# Nanobody substitutions against a Rieske protein

The target is a Rieske (2Fe-2S) protein from Alphaproteobacteria, possibly just one domain of it.

Target sequence: MKELFVAAENEIADGGRKVVATGGVEIGVFRSDGNYYAWRNECPHQGGPVCQGVMTRKVEERLDGERKSSGIHYAADGHRNIVCPWHGYEFDMKTGRHVGHAATRLRGYQVKVRDGAVYVVLPA

Starting nanobody, numbered sequentially like the target: EVQLVESGGGLVQTGDSLRLSCAASGSDFSKDIFAWFRQAPGKQRELVARVTSSGSTLYADFAKVRFTISRDTAKQTVYLQMSSLRPEDTAVYYCAVRSGRRTYWGQGTQVTVSS

Every structure and outcome here comes from prediction, and no binding has been measured.

## Trial 1: I to S at position 33, R to Y at position 50

The first parent is the starting nanobody. Its I33, in CDR1, rests against target W86 and H87, while R50, in CDR2, hydrogen-bonds to the backbone of target P85 and W86. The variant scores far below the parent and is dropped. It has no reliable placement, perhaps because it gives up both a hydrophobic contact and arginine's hydrogen-bond donors.

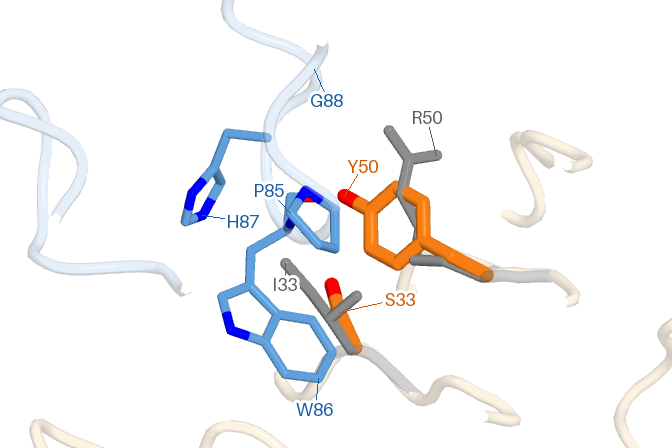
Y50 and S33 overlaid on the parent's pose near target P85, W86 and H87, with old side chains gray, new ones orange and target residues blue. These views use one predicted model apiece and draw its polar contacts as dashes; the text counts only contacts that most of the models share.

## Trial 2: A to E at position 96, R to Q at position 98

In CDR3, A96 grazes target W86, and R98 lies against that tryptophan while hydrogen-bonding to the target's Q46 backbone. This pair falls far below the parent, with no dependable complex. A carboxylate crowded against the ring could be responsible, as could the missing cation.

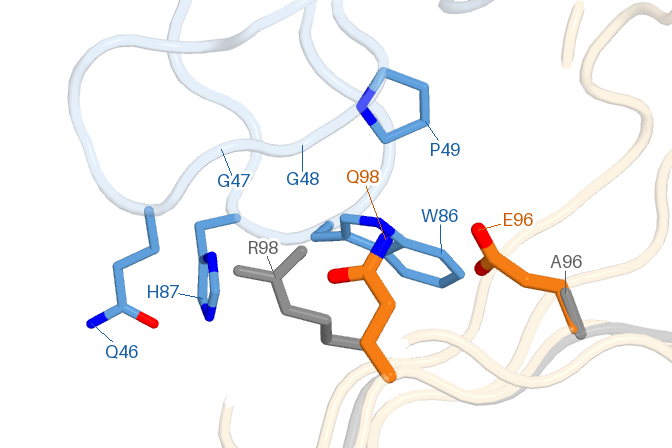
Q98 and E96 on the parent's pose, near target Q46, W86 and H87.

## Trial 3: R to K at position 98, R to L at position 101

R98 spans target Q46 and W86, and R101, also in CDR3, leans on Q46. The variant scores above the parent and replaces it. K98 hydrogen-bonds to target Q46 and contacts Q46, W86 and H87. L101 keeps the Q46 contact, while framework F37 loses touch with W86. The slimmer lysine may fit better between the two target loops, though neither substitution is tested alone.

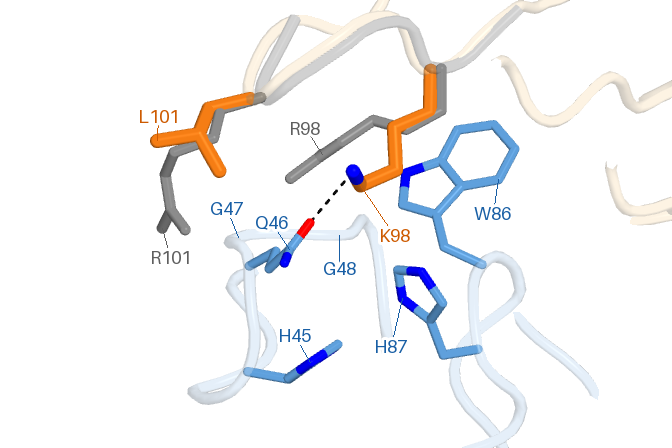
K98 and L101 with target Q46, W86 and H87.

## Trial 4: I to E at position 33, L to F at position 58, L to R at position 101, T to N at position 103

Binder I33 meets target W86 and H87, and L58 in CDR2 covers target V54 and V83. In CDR3, L101 contacts Q46 and T103 contacts W86. The score lands far below the parent's, and the placement becomes uncertain. Arginine has already been accommodated at 101, so suspicion falls on the others, particularly a charge replacing hydrophobic I33.

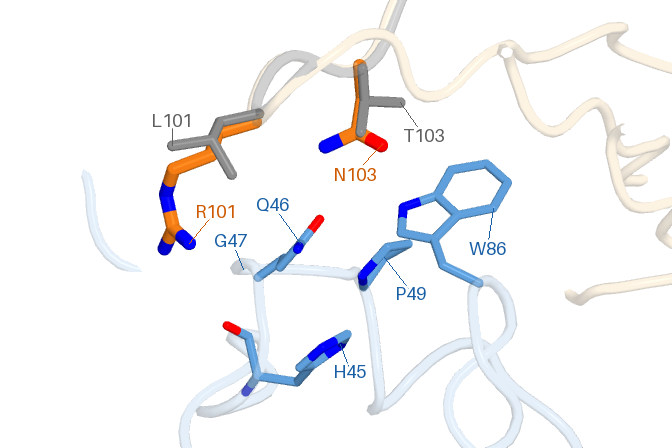
R101 and N103 on the parent's pose, near target Q46 and W86.

## Trial 5: A to E at position 96, G to S at position 100

Both CDR3 residues make only glancing contact, A96 with target W86 and G100 with target Q46. Together the substitutions score far below the parent, leaving no credible pose. Glutamate at 96 is shared with trial 2, suggesting too little room for a charged group, although the loop may also need glycine's flexibility.

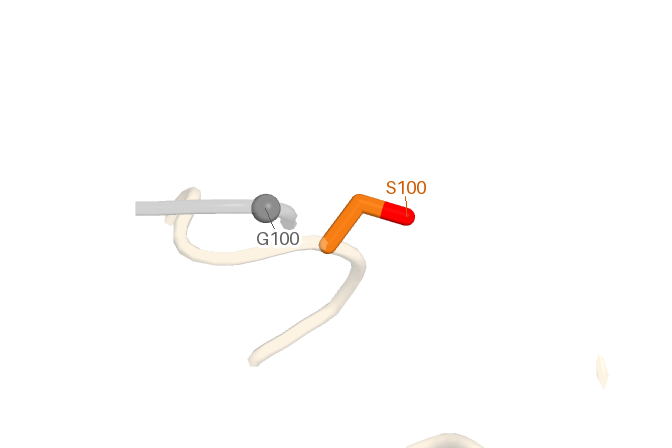
S100, with no target residue close enough to draw.

## Trial 6: R to Q at position 50, K to L at position 98

Binder R50 holds the target backbone at P85 and W86, and K98 engages Q46, W86 and H87. The result is far below the parent, and the complex is unresolved. Glutamine has less reach than arginine and leucine's side chain cannot hydrogen-bond, so both polar anchors are probably compromised.

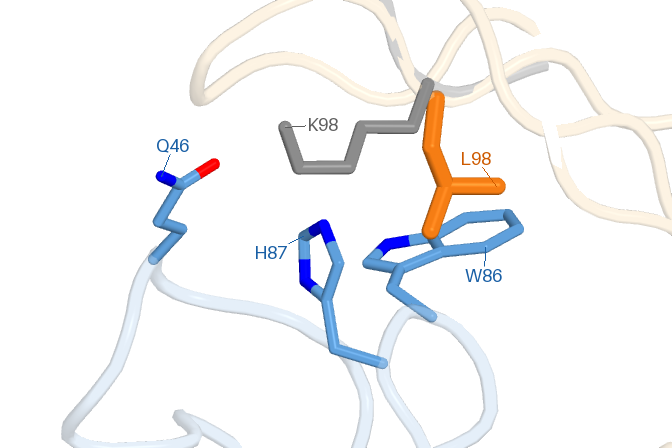
L98 on the parent's pose, beside target Q46, W86 and H87.

## Trial 7: I to T at position 33, R to Y at position 50, Y to H at position 59, L to E at position 101

Binder I33 and R50 flank target W86, Y59 in CDR2 brushes target V54, and L101 meets target Q46. This combination scores far below the parent, with no trustworthy pose. As in trial 1, a small polar residue at 33 accompanies tyrosine at 50, which may be explanation enough.

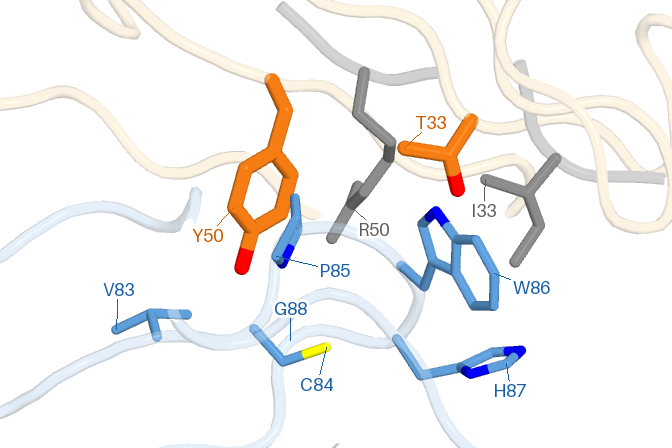
Y50 and T33 near target P85, W86 and H87.

## Trial 8: R to L at position 50, Y to F at position 59

Binder R50 bonds to the target's P85 and W86 backbone, whereas Y59 only skims target V54. The variant comes in far below the parent and cannot be placed with confidence. Removing a peripheral hydroxyl is a mild change, so the likelier cause is leucine's inability to donate those hydrogen bonds.

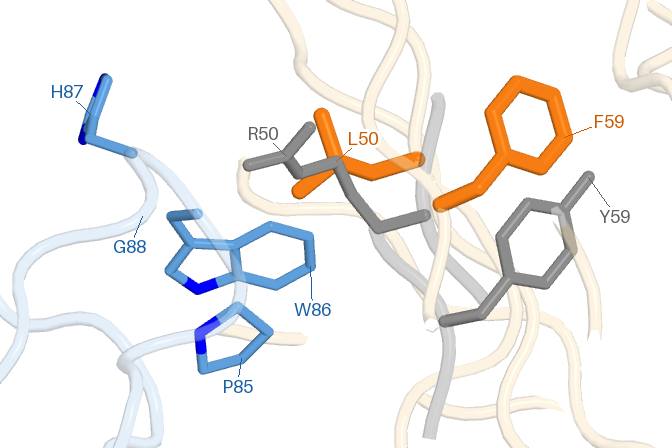
L50 and F59, with target P85, W86 and H87.

## Trial 9: I to F at position 33, K to Y at position 98

Binder I33 and K98 both touch target W86 and H87, and K98 also bonds to Q46. The two aromatics score far below the parent. No convincing complex emerges, possibly because the rings crowd the target's own, or because the lysine's charge is gone.

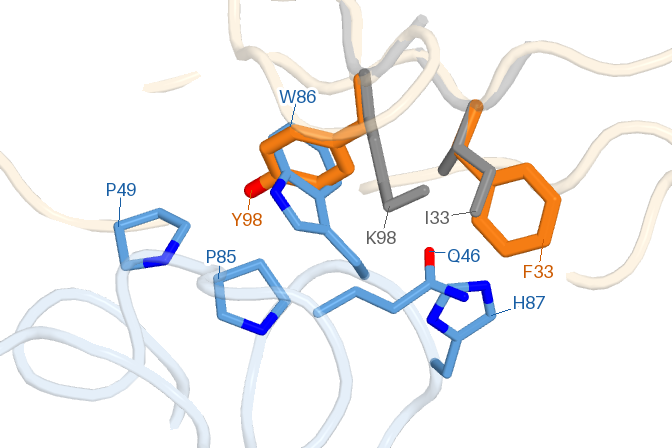
Y98 and F33 on the parent's pose, near target Q46, W86 and H87.

## Trial 10: Y to F at position 59, A to V at position 96

Binder Y59 lightly contacts target V54, as A96 does target W86. The score is about level with the parent, which stays. F59 remains peripheral and V96 presses more fully against W86. However, framework F37 loses target P85, and framework L47 loses both target G53 and its backbone hydrogen bond with Q52, so gains and losses may cancel. That F59 is tolerated here further implicates L50 in trial 8.

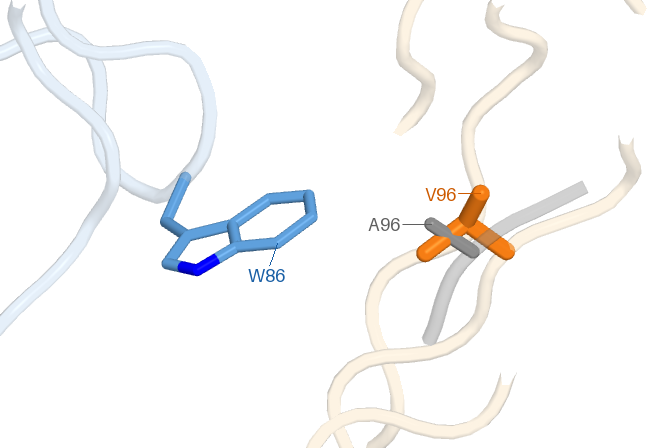
V96 beside target W86.

## Trial 11: R to K at position 50, K to R at position 98

Binder R50 grips the target's P85 and W86 backbone, while K98 bonds to target Q46. Exchanging them puts the variant far below the parent, without a reliable pose. The starting design accommodates R98, which points to K50. Charge alone seems insufficient there, since arginine's broad guanidinium can bridge neighbouring carbonyls more readily than a single amine.

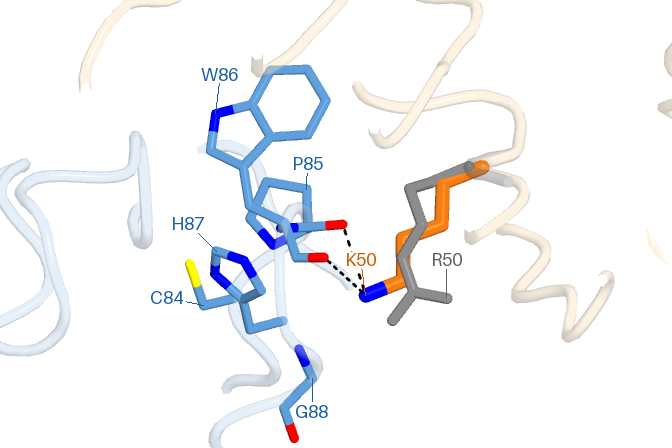
K50 near target P85, W86 and H87.

## Trial 12: I to L at position 33, Y to W at position 59

Binder I33 sits against target W86 and H87, and Y59 is at the fringe by target V54. This variant scores above the parent and is carried forward. L33 keeps W86 but not H87, and W59 still only brushes V54. Elsewhere, binder L58 gains target P85 and A96 gains firmer contact with W86. The benefit may come from a subtle reseating, which cannot be assigned to either substitution.

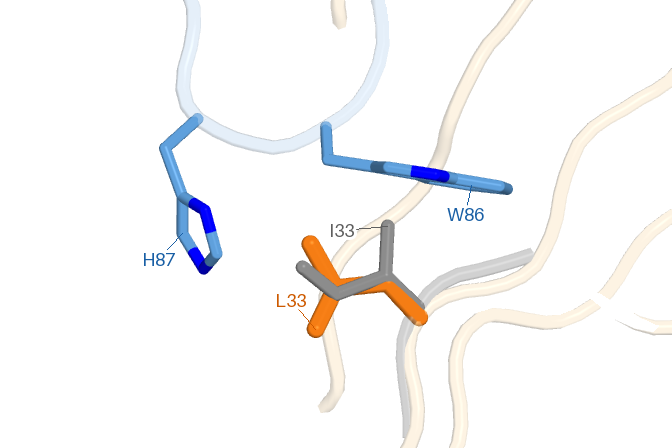
L33 with target W86 and H87.

## Trial 13: L to I at position 58, T to A at position 103

Binder L58 covers target V54, V83 and P85, and T103 both contacts and hydrogen-bonds to target W86. The pair scores below the parent and is set aside. I58 merely skims its patch, and A103 loses the bond and most of the contact. Binder L33 picks up H87 and F37 picks up W86, but A35 and A96 loosen from W86. Poorer packing and the missing hydroxyl plausibly both contribute.

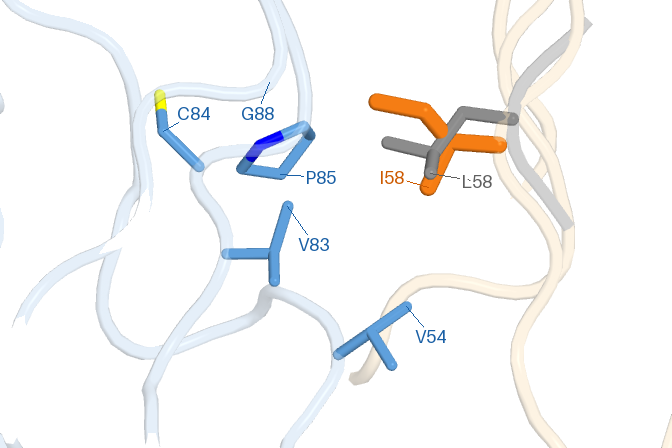
I58 near target V54, V83 and P85.

## Trial 14: D to S at position 28, S to Q at position 99

Neither D28 in CDR1 nor S99 in CDR3 touches the target consistently. The variant scores roughly even with the parent, which is retained. The new residues also make no lasting contact, presumably why little changes.

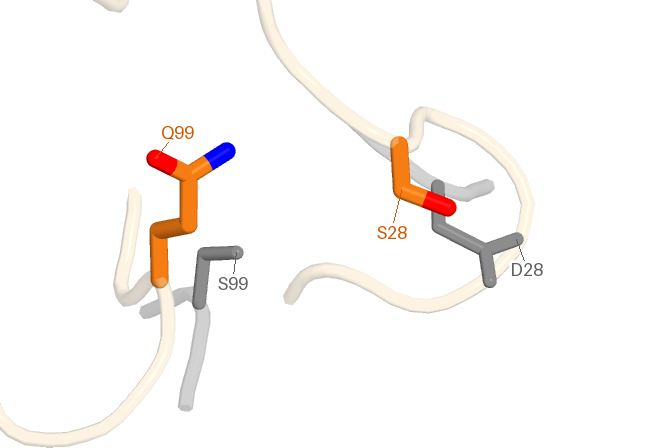
S28 and Q99, with no target residue close enough to draw.

## Trial 15: A to S at position 96, K to H at position 98

Binder A96 lies against target W86, and K98 links Q46, W86 and H87. The score drops far below the parent's, and the binding position is undetermined. Histidine lacks lysine's reach and dependable charge, while serine adds polarity to a hydrophobic contact. Either could matter.

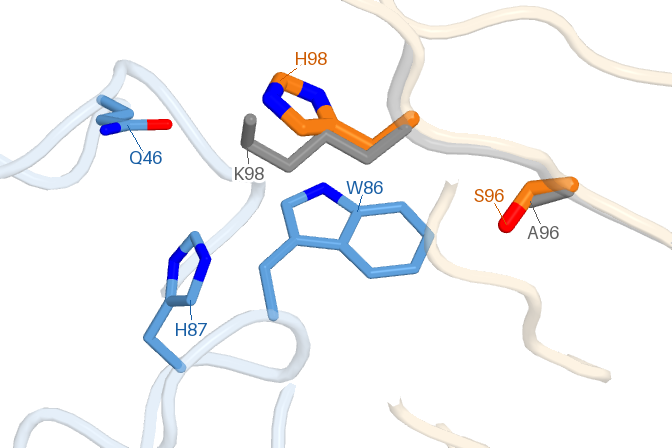
H98 and S96 on the parent's pose, near target Q46, W86 and H87.

## Trial 16: D to N at position 32, S to E at position 53, S to Q at position 99, L to R at position 101

Binder D32 in CDR1, S53 in CDR2 and S99 make no persistent contact, while L101 rests on target Q46. The variant scores above the parent and succeeds it. N32, E53 and Q99 stay clear of the target. R101 keeps Q46 and adds a salt bridge to target E42 and a hydrogen bond to the H45 backbone, and binder L33 regains H87. The arginine is an attractive explanation, but it is not isolated, and it lacks these bonds in the starting design, so its surroundings probably matter.

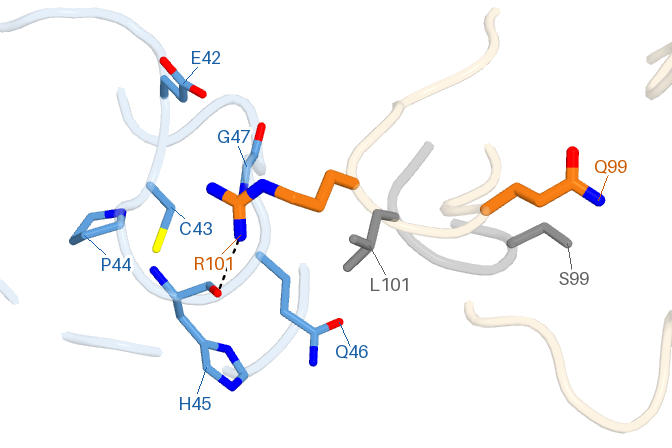
R101 and Q99, with target E42, H45 and Q46.

## Trial 17: F to P at position 34, A to H at position 35

In CDR1, F34 grazes target W86 and A35 sits directly against it. These substitutions score far below the parent, with no well-defined complex. Proline may distort the strand, and histidine may fill the space the tryptophan needs.

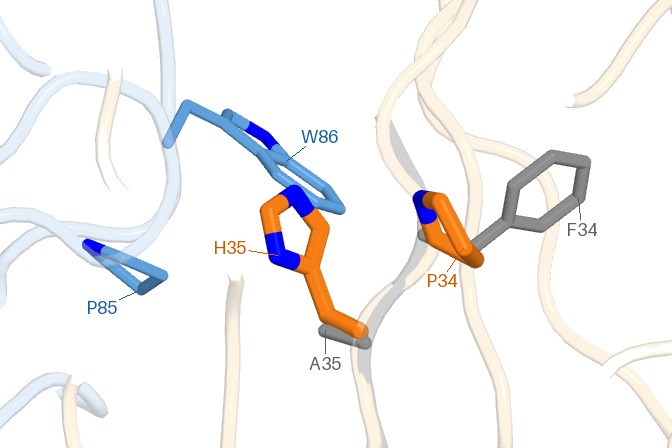
H35 and P34 on the parent's pose, near target P85 and W86.

## Trial 18: V to L at position 97, T to W at position 103

V97 in CDR3 has marginal contact with target W86, to which T103 hydrogen-bonds. Here the score is far below the parent's, and no firm pose results. Replacing the small hydroxyl-bearing residue with an indole probably obstructs W86, though L97 cannot be excluded.

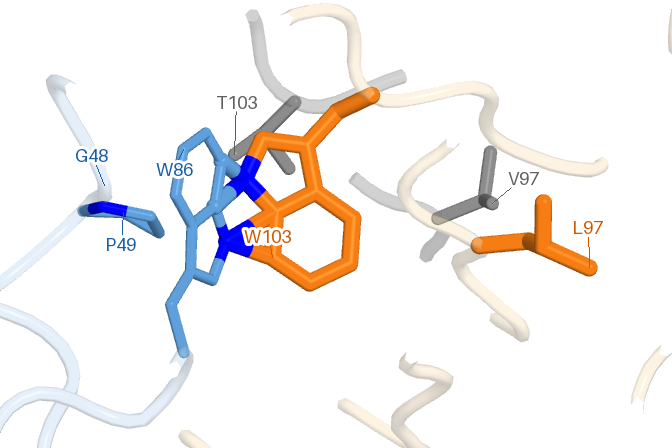
W103 and L97 near target P49 and W86.

## Trial 19: L to T at position 33, R to D at position 50, R to L at position 101, T to N at position 103

Binder L33, R50 and T103 surround target W86, while R101 engages target E42, H45 and Q46. The variant scores far below the parent and has no reliable placement. Aspartate at 50 would likely repel the carbonyls that arginine bonds to, but too many contacts change to single it out.

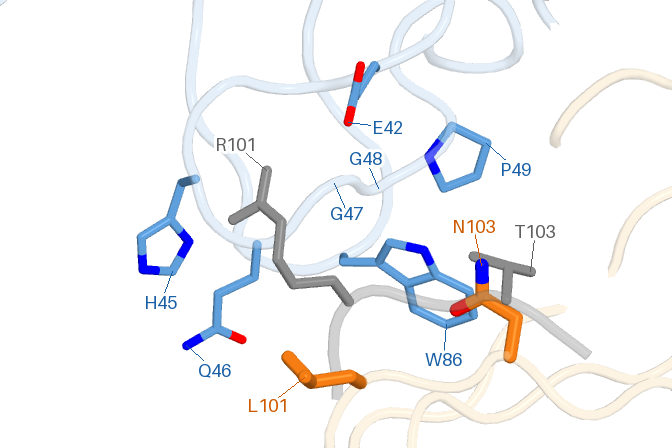
N103 and L101, with target E42, Q46 and W86.

## The final design

The best design is the one from trial 16. It scores far above the start and has a confidently predicted interface. It carries the new residues N32, L33, E53, W59, K98 and Q99, with position 101 restored to arginine.

Final sequence: EVQLVESGGGLVQTGDSLRLSCAASGSDFSKNLFAWFRQAPGKQRELVARVTESGSTLWADFAKVRFTISRDTAKQTVYLQMSSLRPEDTAVYYCAVKQGRRTYWGQGTQVTVSS

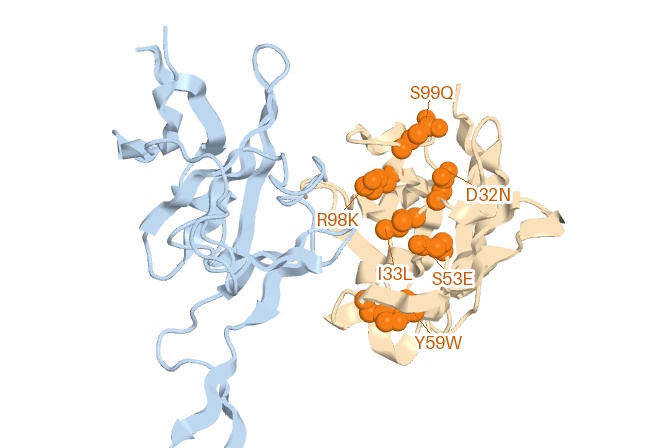
The final complex, with the target pale blue, the binder pale orange and side chains that differ from the start as orange spheres.

## What this target wants

The predictions favor a close-fitting pocket around target W86. On the binder, that means a medium aliphatic residue at 33, small nonpolar residues at 35 and 96, and threonine at 103 for its hydrogen bond. They favor arginine at 50 for the target's P85 and W86 backbone, a long cation such as lysine at 98 for Q46, W86 and H87, and, in the final setting, arginine at 101 for E42 and H45.

The interface extends through binder L58, F37 and L47 around target P85, with L47 bonding backbone to backbone with target Q52. At the edge, framework Q44 meets target K18 and V19, and framework E46 forms a salt bridge with target R17. These framework positions are never varied.

The predictions argue against replacing R50, removing the cation at 98, or putting bulky or polar residues at 33, 35 and 96. They also disfavor the replacements tried for L58 and T103. Because every trial combines substitutions, these preferences remain inferences from recurring patterns.